The surface that the binder covered on its target, a bacterial stress-response A/B barrel domain-containing protein, had two characters. One part was helical and offered small or nonpolar side chains, while the other reached onto a neighbouring strand and carried a positively charged lysine and arginine. The structures were computed, and every effect on binding described here came from a calculation rather than a measurement.

Target sequence: MIKHIVMWKFKDDAAEADKLEMKRQLEALKGVTPTLIDIEVGLDVLGSDQSKDIVLYSEFASMEDLTAYATHPAHLKVGELVKTLVCERMCVDYEV

Starting minibinder, 84 residues: GREEVLRQWRELERLADELRELAEDDREVRALADQEMDEVSPYYTYALRAGSETAYEQFAILAEVARSDLIELIREVREAKARQ

Co-folded model of the target and the binder:
Amino acid sequence: MIKHIVMWKFKDDAAEADKLEMKRQLEALKGVTPTLIDIEVGLDVLGSDQSKDIVLYSEFASMEDLTAYATHPAHLKVGELVKTLVCERMCVDYEV
Amino acid sequence: GREEVLRQWRELERLADELRELAEDDREVRALADQEMDEVSPYYTYALRAGSETAYEQFAILAEVARSDLIELIREVREAKARQ
């Protein structure tokens, strides 16, 4: 099983409504992209200097399944929104 | 195949470098170039390690999205500079 975790920082001018829409659209990929086993998107509540702003946690059976998700048209469409809102991206992909 | 994956990656590197040069010290634009490359690079690595036609084809899809994004960003930055 592959865990796919992504953290972002929002641009200074990102509207709050758009941040909530990003969360909603990412989570809506469950049941739409067939290889996505589970997904959770969280907005940071601590707000420290070390905090990022938003995290995606997701699960896939394999790297092949993660790659199929990454290339799915629904995921690519959500990515268009994400790119307008974020200025920093970090990720970890690990196997269990 | 594998040679096509290498060619696609080199093209992405070229475009990202062009955008970075055009950006000069604009940190936000440089970050966009880095973001495009960071989103694709794990799949480049995976395609070369897996060596399968499926992995090559999946990489080609992501590479084309990144290529299109970088070309559009380059155009936008050039147009913004021309308006100044």

The binder's second helix laid Y43 and Y46 against target M63, T67 and A70, while its third helix set Q58, I61, L62 and V65 along target T67, A70, T71 and L76. In the charged part, binder E36 and D69 formed salt bridges with target K83, and binder E39 formed one with target R89.

The first mutant combined D38E and E39K in the second helix and ranked lower than the start. Binder D38 had only grazed target R89, whereas E39 had paired with its charge. The mutant could not be placed reliably on the target. Repulsion between the new lysine and the arginine was a plausible cause, though the two edits were not separated.

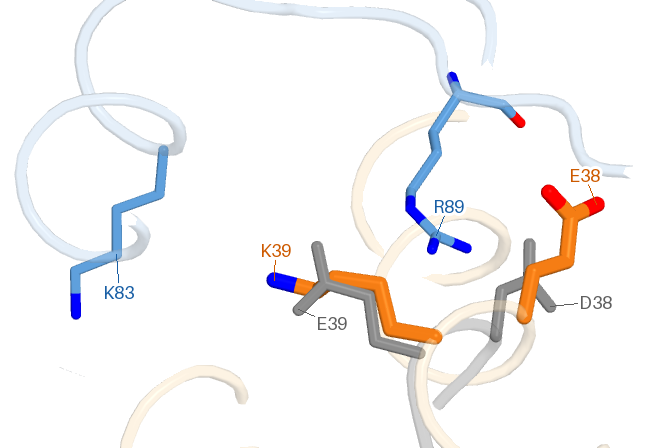
E39K and D38E beside target K83 and R89, with old side chains in gray, new ones in orange and target residues in blue. Each close-up shows one of several predicted models, with close polar atoms joined by dashes; the discussion ignores those that don't recur across predictions.

L62S, in the third helix, was predicted to bind worse. The leucine had rested against target A70 and T71, and with serine no dependable binding geometry emerged. A small polar side chain probably could not cover the methyl groups of that patch.

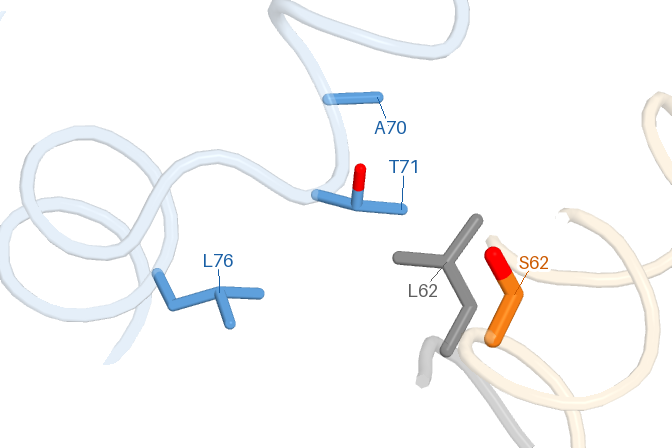
L62S with target A70, T71 and L76.

A31G, in the second helix, ranked higher and became the best design so far. Alanine and glycine both only brushed target C87. Elsewhere, binder Q35 settled against target R89, and binder V65 lost contact with target L76. These contacts did not clearly explain the gain.

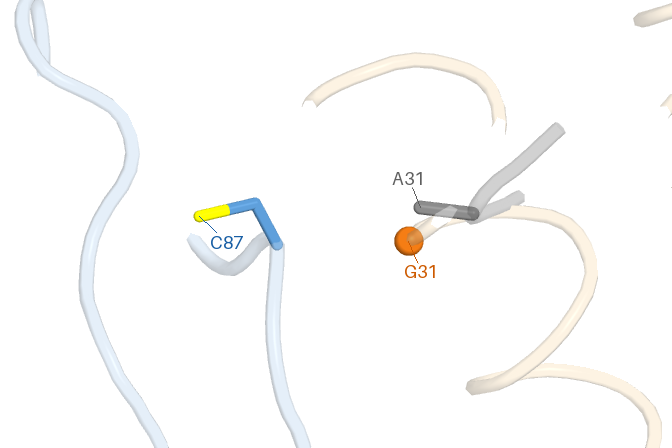
A31G near target C87.

Together, Q35W, D38F and P42L in the second helix were predicted to destabilize the complex greatly. Binder Q35 had lain against target R89, D38 had made a backbone hydrogen bond to it, and P42 had had no regular partner. The mutant's placement was uncertain. Two large aromatic rings may have crowded the arginine, but no single edit could be blamed.

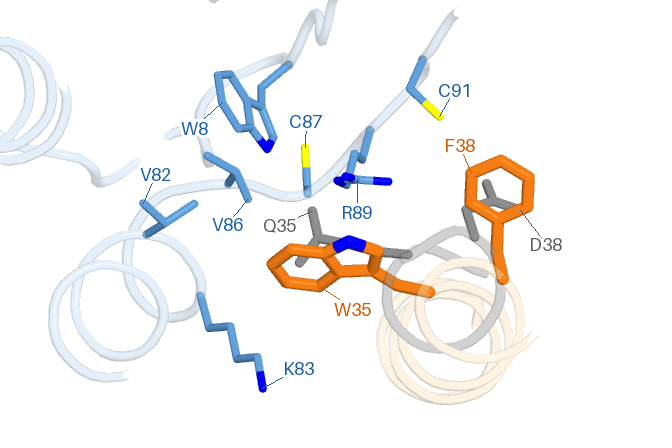
Q35W and D38F among target residues including K83, V86, C87 and R89.

The E36W mutant ranked lower. It removed the second helix's salt bridge from position 36 to target K83, and the model gave no trustworthy position for the tryptophan. Either the lost charge or the added bulk could have been responsible.

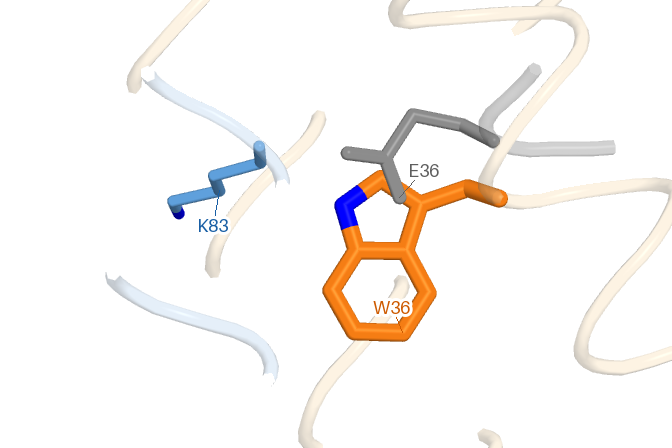
E36W next to target K83.

Pairing E39D with I61L was predicted to weaken binding. Binder E39 had by then bridged both target K83 and R89, and I61, in the third helix, had touched target T71. The new contacts could not be established. Aspartate's shorter reach or leucine's different branching might have spoiled the fit, even though both edits were conservative.

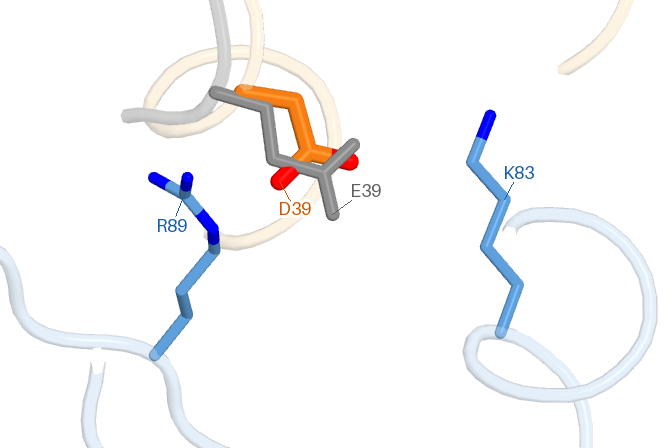
E39D with target K83 and R89.

E39Y left the ranking about the same and was not kept. The tyrosine gave up the salt bridges but lay against target K83 and R89, as aromatic rings often do with long cationic side chains. Binder Q35 traded its contact with target R89 for a hydrogen bond to the backbone of target V86, and binder Y46 and Q58 made new contacts with target T67. These gains may have offset the lost charge pairing.

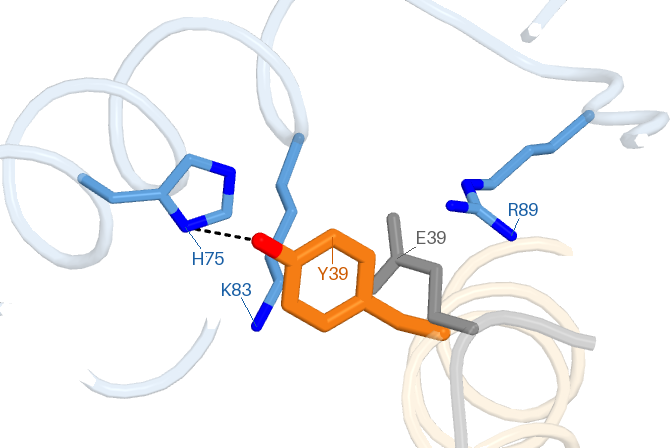
E39Y among target H75, K83 and R89.

P42E, in the second helix, was predicted to stabilize the complex and was carried forward. Where proline had made no lasting contact, glutamate formed a salt bridge with target R89 and touched C91, although it also approached the like charge of target D93. Binder L32 reached target K11 and binder Y46 reached target T67, while E39 lost its bridge to target K83 and D38 its backbone hydrogen bond. Both the new charge pair and the removal of a helix-distorting proline may have helped.

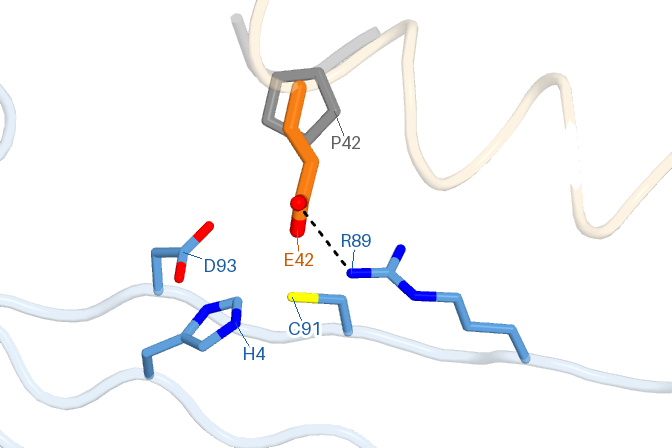
P42E with target H4, R89, C91 and D93.

Lengthening a third-helix acid through D69E made little difference to predicted binding, so aspartate stayed. The glutamate still leaned on target K83 but lost the salt bridge, and binder Q35 gained contact with target C87. That bridge appeared to contribute little.

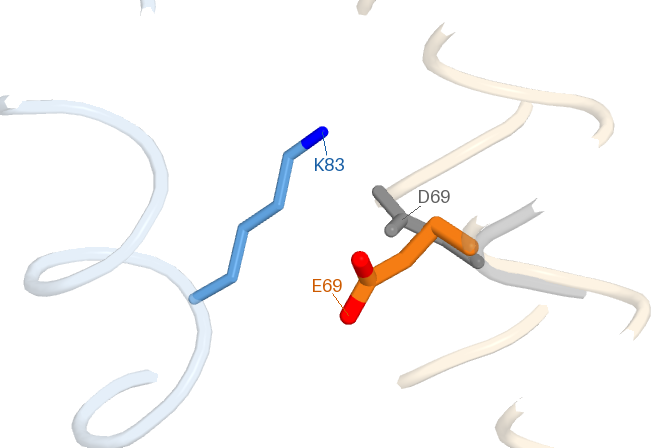
D69E beside target K83.

The mutant carrying D38N and Q58F ranked far lower. Binder D38 had scarcely reached target R89, while Q58, in the third helix, had fitted against target T67 and T71. No reliable arrangement was found for the mutant. A rigid ring might have clashed with the target helix, but this pair alone could not show which edit mattered.

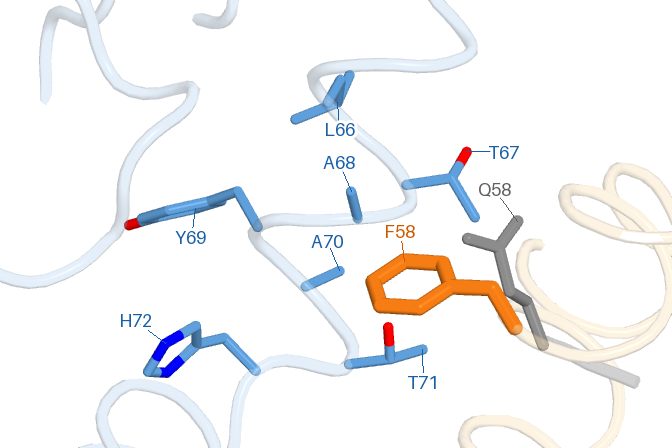
Q58F, laid onto the earlier design's pose, with target residues L66 through H72.

With Q35D, E36D and D38H in the second helix, the design was predicted to bind much worse. Binder Q35 had contacted target V86 and R89, E36 had paired with target K83, and D38 had skimmed target R89. The replacements could not be located with confidence, so the cause remained open, though two adjacent aspartates, which favor helices poorly, may have unsettled this stretch.

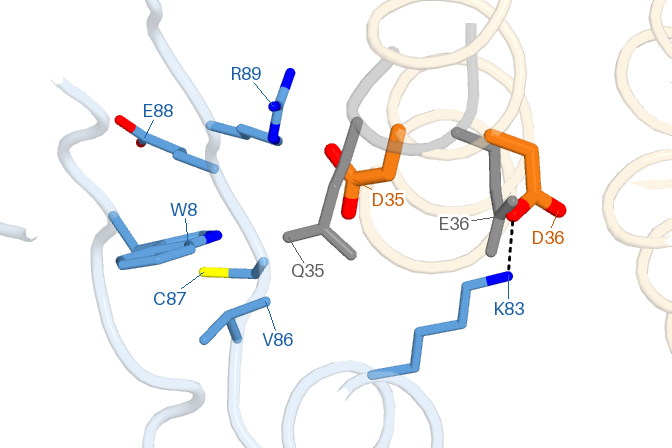
Q35D and E36D near target W8, K83 and V86 through R89.

E36F ranked about level with the best design so far and was set aside. Phenylalanine lost the salt bridge and hardly met target K83, while binder Y46 gained contact with target E64. The charge at position 36 thus seemed dispensable, suggesting that tryptophan had suffered from its size or shape.

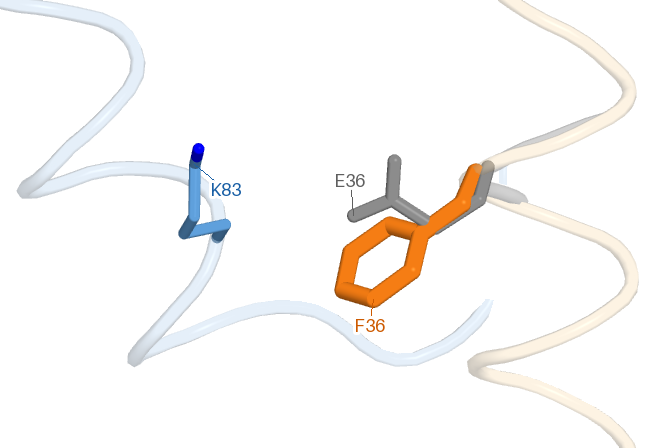
E36F alongside target K83.

D69S was predicted to bind better and joined the best design so far. Serine gave up both the salt bridge and close contact with target K83. Meanwhile, binder E28 gained a hydrogen bond to the backbone of target D12, binder Q35 met target C87, and binder Y46 left target T67. Since glutamate had also lost the bridge without any gain, the benefit may have come from a small, neutral side chain letting the binder settle differently.

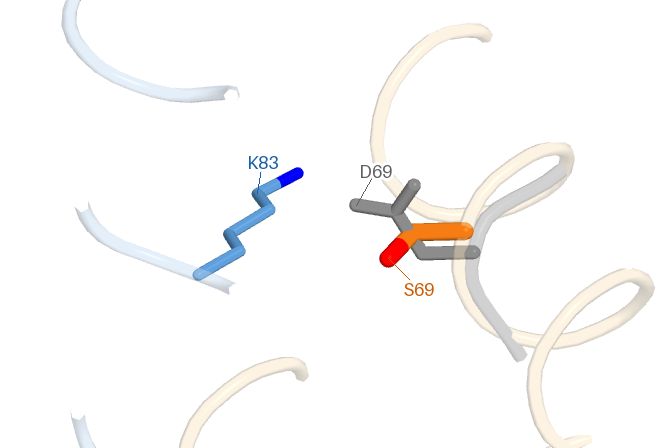
D69S near target K83.

L32Q, in the second helix, left predicted binding essentially unchanged, and leucine remained. The leucine had touched target K11 and C87, whereas glutamine kept only K11, and binder Q35 also lost contact with target C87. A polar side chain was evidently tolerated beside this charged loop.

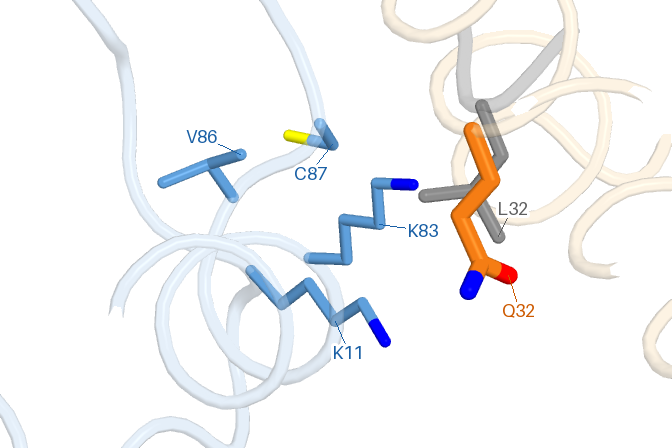
L32Q with target K11, K83, V86 and C87.

When L32Q was combined with D38N, the mutant ranked higher, and both edits were kept. Binder Q32 behaved as before. D38 had by this stage formed a salt bridge with target R89, and asparagine replaced it with close packing and with side-chain and backbone hydrogen bonds to the same arginine. Because L32Q alone had been neutral, the gain pointed to D38N. It also made Q58F the likelier cause of the earlier large drop, although the background had changed.

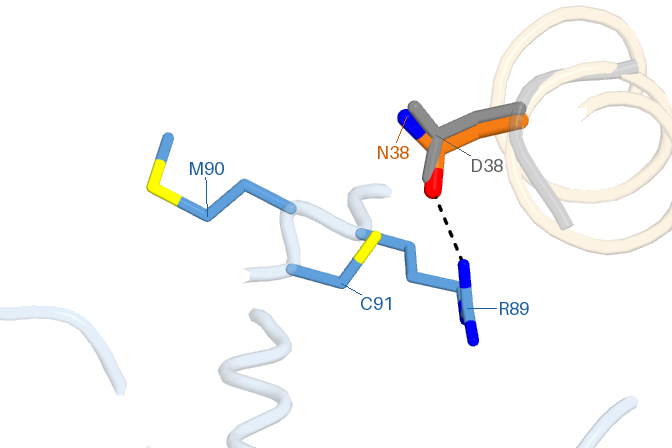
D38N beside target R89, M90 and C91.

Q35Y with N38S was predicted to destabilize the complex. Tyrosine kept glutamine's contacts with target V86 and R89 and added K83. Serine still touched target R89 but lost asparagine's hydrogen bonds, and binder E28 came away from target K11 and D12. The lost hydrogen bonds may have outweighed the extra packing, though neither edit was tested alone.

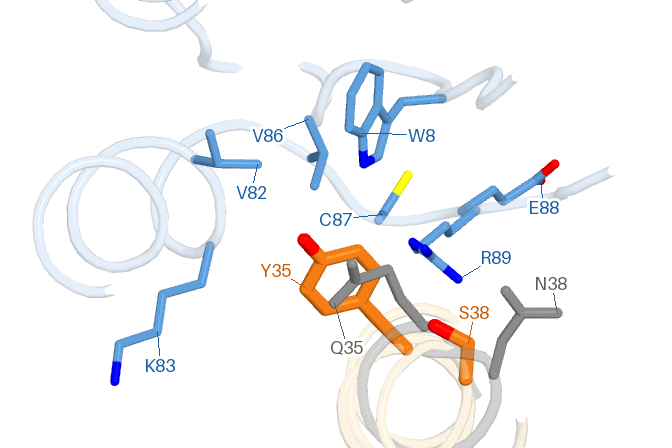
Q35Y and N38S among target residues including K83, V86, E88 and R89.

A mutant with one edit in each helix, D17A, Q35A and E72R, ranked higher, and all three were carried forward. Binder positions 17 and 72 had no persistent target contact before or after. Alanine at 35 sat against target E88 instead of V86 and R89, binder Q32 gained target C87, and binder N38 lost the hydrogen bond from its backbone to target R89. A small side chain may have fitted the strand more closely, but the other two edits could also have contributed.

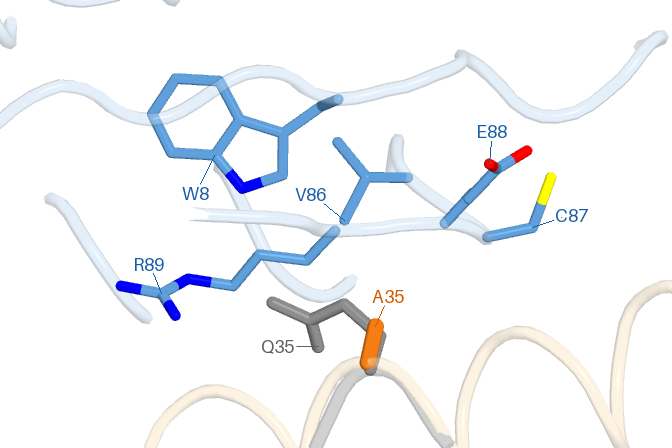
Q35A with target W8 and V86 through R89.

D34N, V40A and S68K together ranked about the same and were not retained. None of these positions in the second and third helices engaged the target consistently in either form. Binder E39 regained a salt bridge with target K83, without evident benefit.

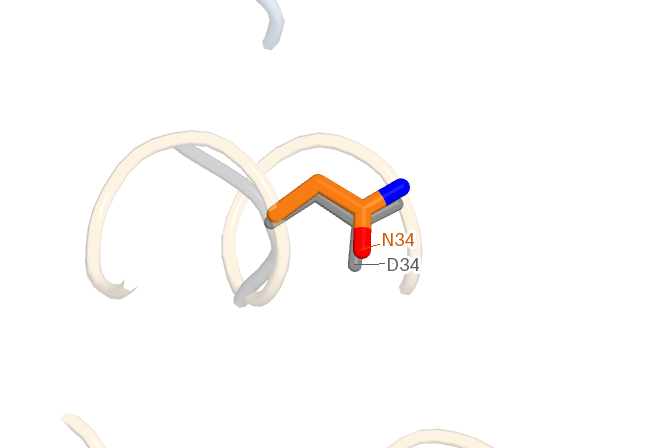
D34N, with no target residue close enough to be drawn.

The best design overall carried D17A, A31G, L32Q, Q35A, D38N, P42E, D69S and E72R. It ranked far higher than the start, and its interface was modelled with confidence.

Final sequence: GREEVLRQWRELERLAAELRELAEDDREVRGQADAEMNEVSEYYTYALRAGSETAYEQFAILAEVARSSLIRLIREVREAKARQ

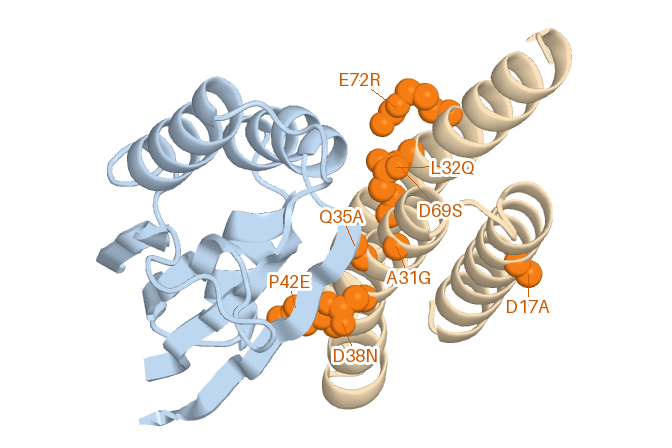
The final complex, with the target in pale blue, the binder in pale orange and side chains that differ from the start as orange spheres.

On the helical part of this target, the predictions favored keeping a largely nonpolar cover: binder Y43, Y46, Q58, I61, L62 and V65 over target M63, T67, A70, T71 and L76. Along the strand, they favored surrounding target R89 with a hydrogen-bonding asparagine at binder position 38, a glutamate at 42, and a side chain long enough to lie against it at 39, either glutamate or tyrosine. Small residues suited binder positions 31 and 69 and, less certainly, 35, while binder E28 and Q32 extended the interface to the target loop at K11 and D12. Individual salt bridges to target K83 appeared optional. The predictions disfavored serine at binder position 62 and tryptophan at 36 and, on the weaker evidence of combined edits, aromatic rings at 35, 38 or 58 and lysine or aspartate at 39.